# Substitutions in a minibinder against tRNA (cytidine(56)-2'-O)-methyltransferase

The target is tRNA (cytidine(56)-2'-O)-methyltransferase.

Target sequence: MQSHPEVAVLRYGHRPGRDDRMTTHVGLTARALGADRVLFPDNATQAAETVRDITGRFGGPFDVERTTELNATIEDWPGVVVHLTMYGEQLQSVDDEIRTTHREEPVLVVVGGEKVPGDVYEAADWNVGVTNQPHSEVAGLAVFLDRLFDGRELEQGYENAERRVIPEELGKHVVDVEDGDHAEGAAAGDGD

Starting binder sequence: SDYTPEEKKIMHRLMELTIMLYGQFVEADGSGFLRPTMEEFAKEFIFDVNDPYFIKQWNKYVN

The two are predicted to dock like this:
């Protein structure tokens, strides 16, 4: 989403070996639903490598950063901070205001993988619950981003993609993106 | 039955978006660590593995 103030997603907390899949999904969801970059804790090396590899193969732009300075990033953010937590205000109560604010200010979306300290709640401009029922942090992120961009993120194309997914009625089909070789998703005996 | 109609719509949107995106990620994953079973995925994302809507989305986007 090139014509909007920045949207960045920050993964707060990461335990290698335990959170690898979920942290990776945070990054991949952020990329797929219109965010400009993801910030991971510095120990999330496998997640960062996977998201960068997928960005290279399926296109971008999308930036992946690892940092030891998560709290400073939150405190020094030049726009609004939204912390996604099931204990926050209901999304539908605040999403119009957040969307309006995003017309002029960059948004940092904070997603915790475990209990976050009270300092994060205090630093956030909104603490937002996507629903008051249990759900994964990735599912909450997906719905929040979809609401923030009002569905426009689902129409975006990617630059420099080597492959793309073609939805089908009973499954999915992946094709290589090549000059003039593929009109429809039939792979020409390439092993895909 | 435990959810209001509004809550059910939100839960269905959560399922639809996350499972659709997962289907894209499974195809892209060269290492295999992104490929839990349907049961593992449901547990990890806190979905009911026996919910017909969940199963429908899984079959559509992953299988």
């Amino acid at each position: 989403m090139q014509s909007h103030p920045e949207v960045a997603v920050l993964r707060y907390g990461h335990r290698p070996g335990r959170d690898d899949r979920m942290t990776t999904h945070v990054g991949l969801t952020a990329r797929a639903l219109g965010a400009d970059r993801v910030l991971f804790p510095d120990n999330a090396t496998q997640a960062a490598e996977t998201v960068r590899d997928i960005t290279g193969r399926f296109g971008g732009p999308f930036d992946v950063e690892r940092t030891t300075e998560l709290n400073a990033t939150i405190e020094d953010w030049p726009g609004v901070v939204v912390h996604l937590t099931m204990y926050g205000e209901q999304l539908q109560s605040v999403d119009d205001e957040i969307r309006t604010t995003h017309r002029e200010e960059p948004v940092l979306v904070v997603v915790g993988g475990e209990k976050v300290p009270g300092d994060v709640y205090e630093a956030a401009d909104w603490n937002v619950g996507v629903t008051n029922q249990p759900h994964s942090e990735v599912a909450g992120l997906a719905v929040f981003l979809d609401r923030l961009f009002d569905g426009r993120e689902l129409e975006q194309g990617y630059e420099n993609a080597e492959r793309r997914v073609i939805p089908e009625e009973l499954g999915k089909h992946v094709v290589d993106v090549e000059d003039g070789d593929h009109a429809e998703g039939a792979a020409a005996g390439d092993g895909d | 039955s435990d959810y209001t109609p509004e809550e059910k719509k939100i839960m269905h949107r959560l399922m639809e978006l996350t499972i659709m995106l997962y289907g894209q990620f499974v195809e892209a994953d060269g290492s295999g660590f992104l490929r839990p079973t349907m049961e593992e995925f449901a547990k990890e994302f806190i979905f009911d593995v026996n919910d017909p809507y969940f199963i429908k989305q899984w079959n559509k986007y992953v299988n």

All structures and outcomes here are computed predictions, and none is a laboratory measurement.

## Candidate 1: E44R

Problem: Is E44R predicted to weaken or strengthen binding to the target?

Solution: Weaken. In the starting design, which serves as the parent sequence, E44 in the binder's second helix lies against target R21 and M22 and forms a salt bridge with R21. With arginine there, the binder has no reliably predicted placement, plausibly because an attraction gives way to repulsion between positive charges. E44 stays.

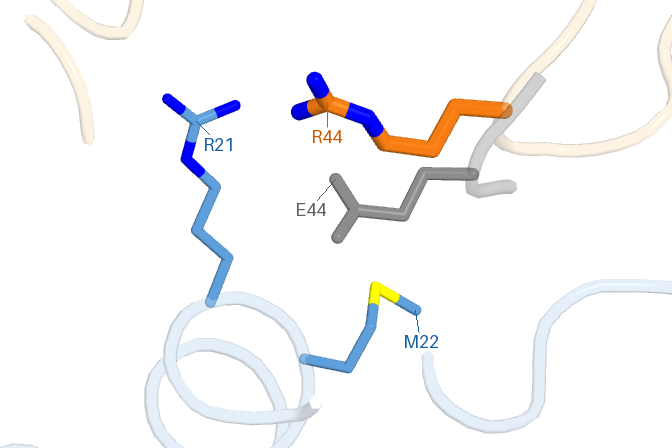
E44R beside target R21 and M22, with the old side chain in gray, the new one in orange and target residues in blue. Here and below, any dashes link polar atoms that lie close in one sampled model; only those that persist from model to model count as bonds in the text.

## Candidate 2: E7K and L34E

Problem: Is predicted complex formation favoured or disfavoured by E7K with L34E?

Solution: Neither; it is about the same. Binder E7, in the first helix, only grazes target N132 and Q133, and binder L34, in a loop, grazes target R21, T24, H25 and L28. Such marginal contacts may leave little to lose, although this candidate's placement is too uncertain to read new ones. Neither substitution is kept.

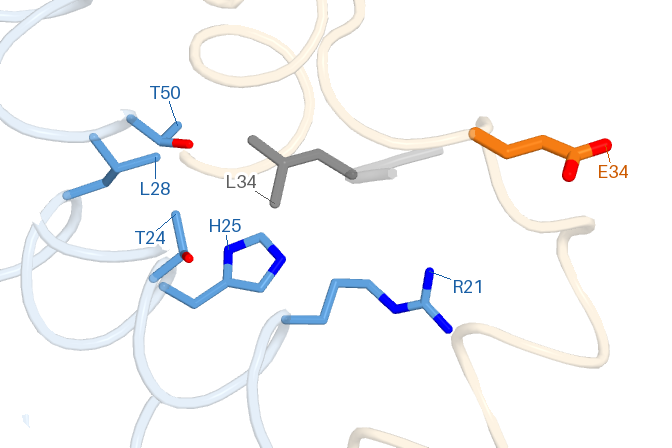
L34E, laid onto the parent's pose, with target R21, T24, H25, L28 and T50.

## Candidate 3: D2N

Problem: Weaker or stronger in prediction: the binder with D2N?

Solution: Neither. D2, in the binder's opening loop, has no lasting contact with the target, which may be why removing its charge matters little. How this candidate docks remains uncertain, and the parent sequence is unchanged.

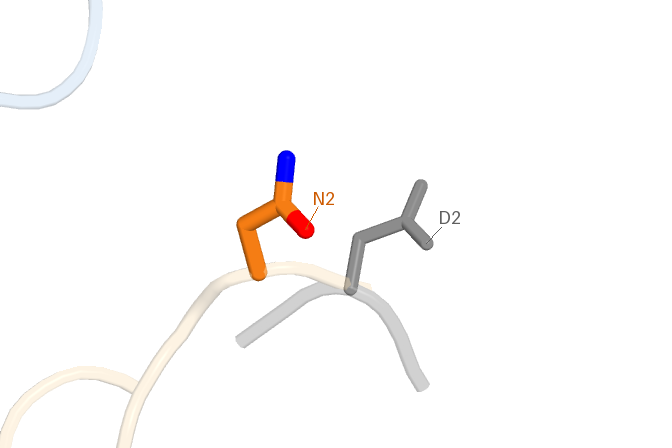
D2N, laid onto the parent's pose, with no target residue near enough to draw.

## Candidate 4: L17Y and I46L

Problem: Would L17Y with I46L be expected to help or hurt the interaction?

Solution: Hurt. L17 in the binder's first helix rests on target A142 and D146, while binder I46, in a loop, meets target P134 and H135. After both substitutions, no dependable docking emerges. Tyrosine may be too bulky for the leucine's space, or altered branching at position 46 may spoil the fit, but their effects cannot be separated. Both are dropped.

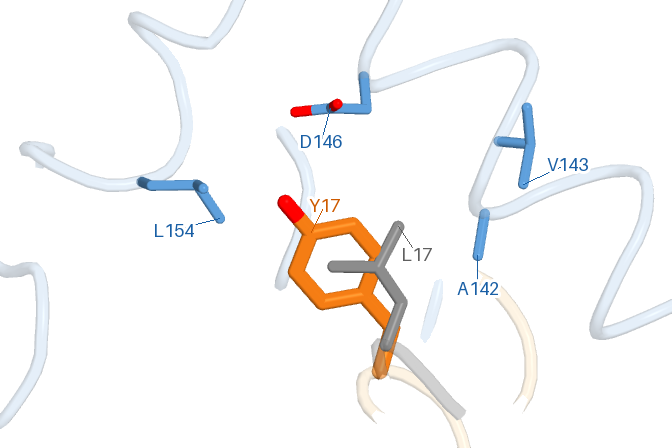
L17Y with target A142, V143, D146 and L154.

## Candidate 5: K60T

Problem: Is predicted binding impaired by K60T?

Solution: No, it's preserved. K60 in the binder's third helix brushes target E169, L170 and G171, and threonine makes similarly faint contact with target K172. The lysine's charge therefore seems to contribute little, despite the nearby glutamate. K60T is not carried forward.

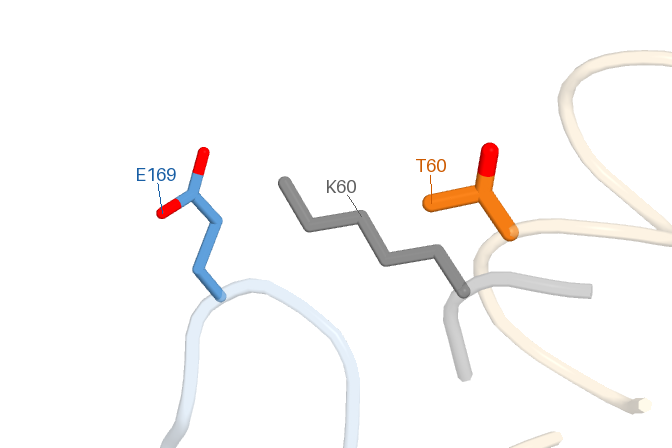
K60T with target E169.

## Candidate 6: Y61N

Problem: Does Y61N weaken or strengthen modelled binding?

Solution: Neither; it's steady. At this position in the binder's third helix, both tyrosine and the smaller asparagine only skim target K172, suggesting that the aromatic ring does little at the interface. The parent sequence keeps Y61.

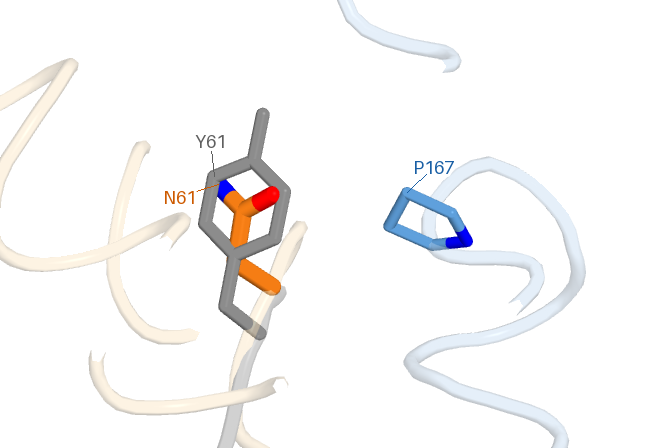
Y61N with target P167.

## Candidate 7: R13L

Problem: Is computed complex formation favoured or disfavoured by R13L?

Solution: Disfavoured. R13 in the binder's first helix forms a salt bridge with target D146. Leucine is shorter and uncharged, so it cannot make that pairing, and the candidate has no well-defined position on the target. Losing the bridge is the likely cause, and R13 stays.

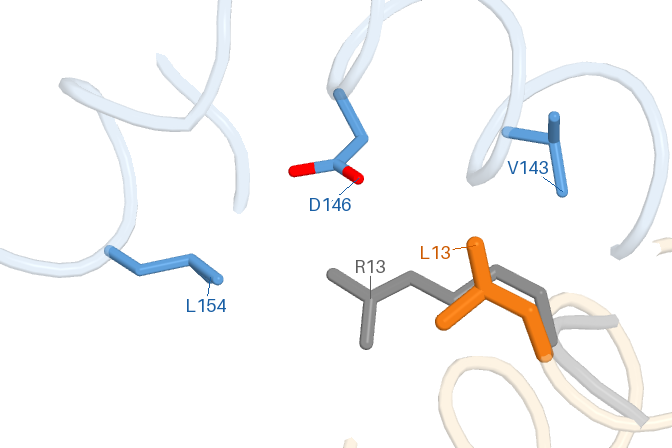
R13L, laid onto the parent's pose, with target V143, D146 and L154.

## Candidate 8: L34I

Problem: Weaker or stronger, as modelled: the binder with L34I?

Solution: Neither. Light contacts from binder L34 to target R21, T24, H25 and L28 give way to a backbone hydrogen bond with R21, and binder R13 gains packing against target V143. These additions bring no clear benefit. Glutamate, alongside E7K, is also neutral here, so this loop position appears tolerant. L34I is not kept.

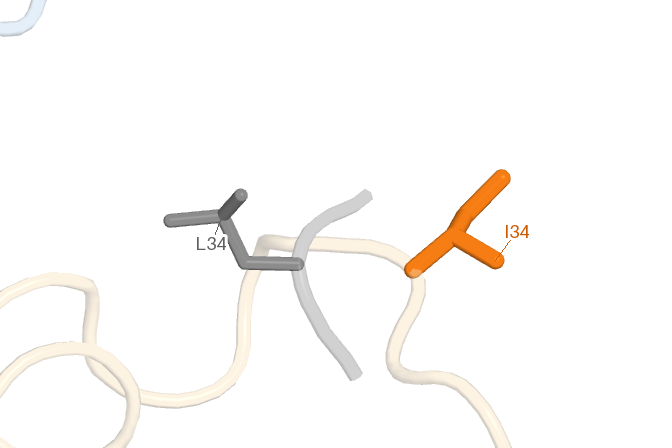
L34I, with the parent laid onto the new pose and no target residue near enough to draw.

## Candidate 9: N63L

Problem: Would N63L help or hurt the predicted interaction?

Solution: Neither, really. N63, at the binder's C-terminus, scarcely reaches target L170, and leucine finds no consistent partner. A hydrophobic side chain generally needs a surface to bury against, and this one seems to lack it. The parent sequence stands.

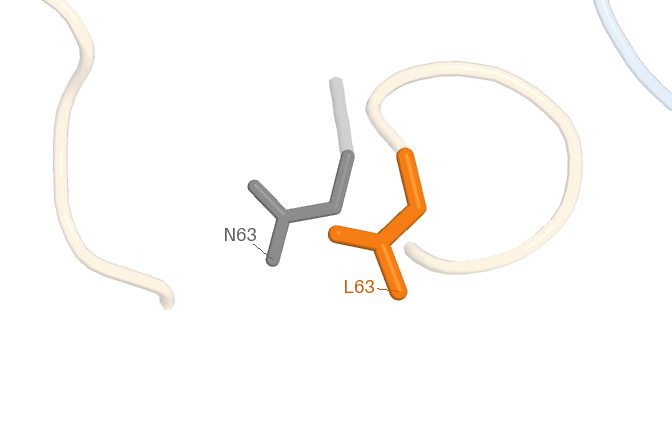
N63L, with no target residue near enough to draw.

## Candidate 10: Y3L and L14M

Problem: Is predicted binding impaired by Y3L with L14M?

Solution: Not at all; it's greatly enhanced. Binder position 3, in the opening loop, rests on target Q133 as either tyrosine or leucine. In the first helix, binder L14 sits against target H135, A139 and V143; methionine keeps these and also reaches target V130 and T131. Binder R13 gains contact with target V143 too.

Methionine's longer, flexible side chain may fill this largely nonpolar patch more fully, but neither substitution is tested alone, so the credit belongs to the pair. Both enter the parent sequence.

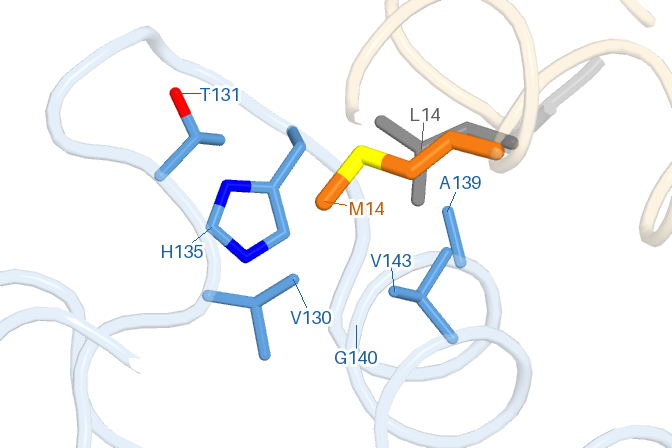
L14M with target V130, T131, H135, A139, G140 and V143.

## Candidate 11: M11Y

Problem: Is M11Y expected to weaken or strengthen binding?

Solution: Neither; it's steady. M11 in the binder's first helix makes only glancing contact with target Q133, and tyrosine holds no persistent contact. The ring apparently adds bulk where the target cannot use it. M11 stays.

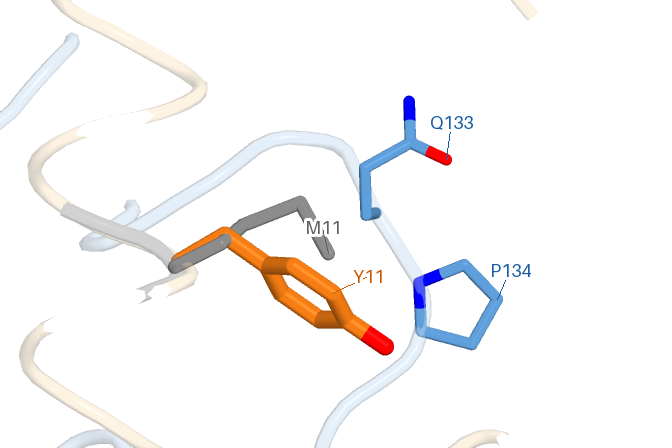
M11Y with target Q133 and P134.

## Candidate 12: E27V and I46H

Problem: Is modelled complex formation favoured or disfavoured by E27V with I46H?

Solution: Neither; it is essentially unaffected. Binder E27, in the first helix, lies against target K172 and V174, and valine retains only K172. Histidine at binder position 46 keeps target H135 but gives up P134. Binder F33 also loses packing with target D20 and R21, as does binder E44 with R21. The contacts do not explain why these losses cost so little. Neither substitution is kept.

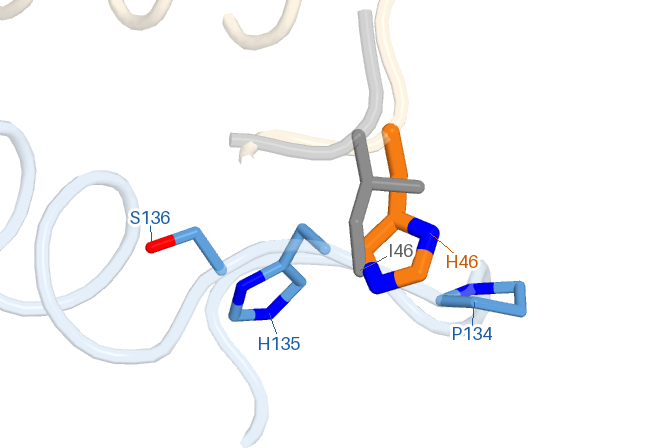
I46H with target P134, H135 and S136.

## Candidate 13: P36M

Problem: Weaker or stronger in prediction: the binder with P36M?

Solution: Stronger. P36, in a binder loop, hardly reaches target R21, whereas methionine settles against it. Binder F25 also gains target T29, although binder R13 and L17 lose target V143, and binder M14 loses target T131. Methionine may suit the hydrocarbon stretch of the arginine, and removing proline may let the loop adjust. P36M joins the parent sequence.

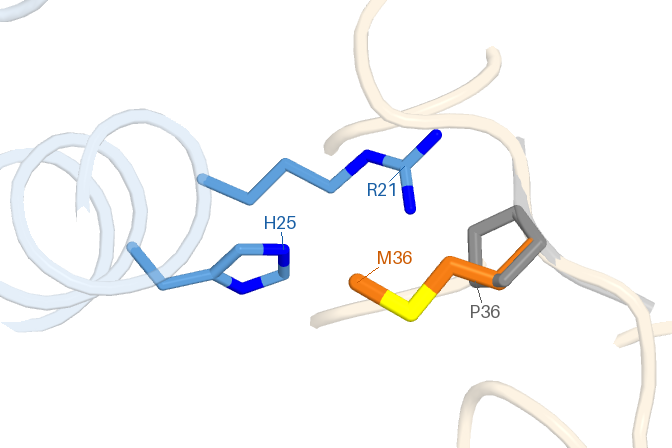
P36M with target R21 and H25.

## Candidate 14: G30K

Problem: Would G30K help or hurt the computed interaction?

Solution: Help. G30, in the loop after the binder's first helix, has no stable target contact, and lysine only brushes the like-charged target R57. The gains appear elsewhere: binder I10, R13 and M14 pick up target V130, V143 and T131, respectively. The effect may be indirect, with the loss of a flexible glycine steadying the loop and seating the helix better. G30K is carried forward.

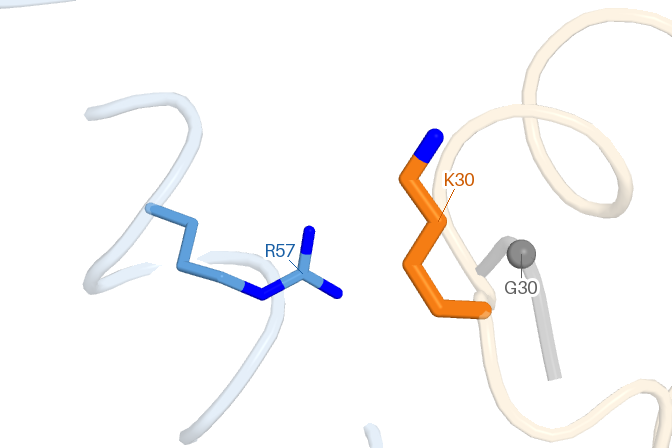
G30K with target R57.

## Candidate 15: Y22H

Problem: Is predicted binding impaired by Y22H?

Solution: No, it's preserved. Y22 in the binder's first helix makes only slight contact with target H25 in the current parent, while histidine forms a hydrogen bond to it. Meanwhile, binder F33 loses its backbone hydrogen bond to target R21, so gain and loss may cancel. Y22H is not adopted.

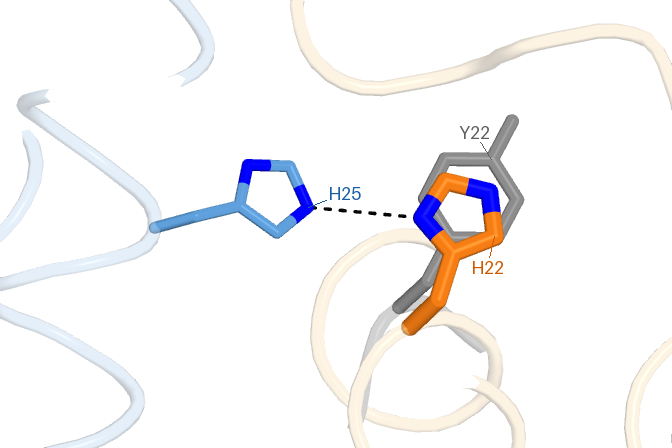
Y22H with target H25.

## What the target wants from a binder

The best design overall is candidate 14, carrying Y3L, L14M, G30K and P36M. It is predicted to bind far better than the starting design, and its interface is modelled with confidence.

Final binder sequence: SDLTPEEKKIMHRMMELTIMLYGQFVEADKSGFLRMTMEEFAKEFIFDVNDPYFIKQWNKYVN

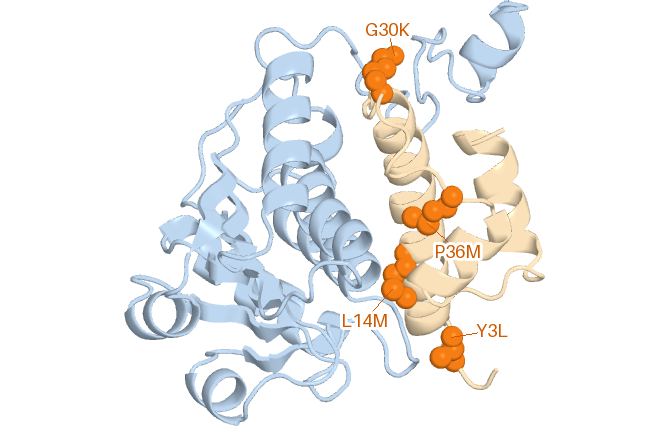
The whole final complex, with the target in pale blue, the binder in pale orange and side chains that differ from the start as orange spheres.

The predictions favour a first helix with a hydrophobic face. Binder M14 spans target V130, T131, H135, A139 and V143, flanked by binder I10 and L17, and its benefit is seen together with Y3L. Further along, binder L21 and F25 cover the target helix around T29 and A32, while the small binder A28 meets target I54 and F58. These last three binder positions are supported by contacts alone, as none is varied.

Complementary charges border that face: binder R13 pairs with target D146, and binder E6 with target R147. Around target R21, the favoured design offers packing from binder F33 and M36 and backbone hydrogen bonds involving binder F33 and R35, with lysine preferred to glycine at binder position 30. The aromatic binder F45 adds contacts with target M22, H25, S136 and V138.

The predictions argue against removing the positive charge at binder position 13, placing arginine at binder position 44 beside target R21, or combining L17Y with I46L. They offer little reward for the substitutions tried at peripheral binder positions 2, 11, 60, 61 and 63, and an added hydrogen bond does not by itself ensure a better design.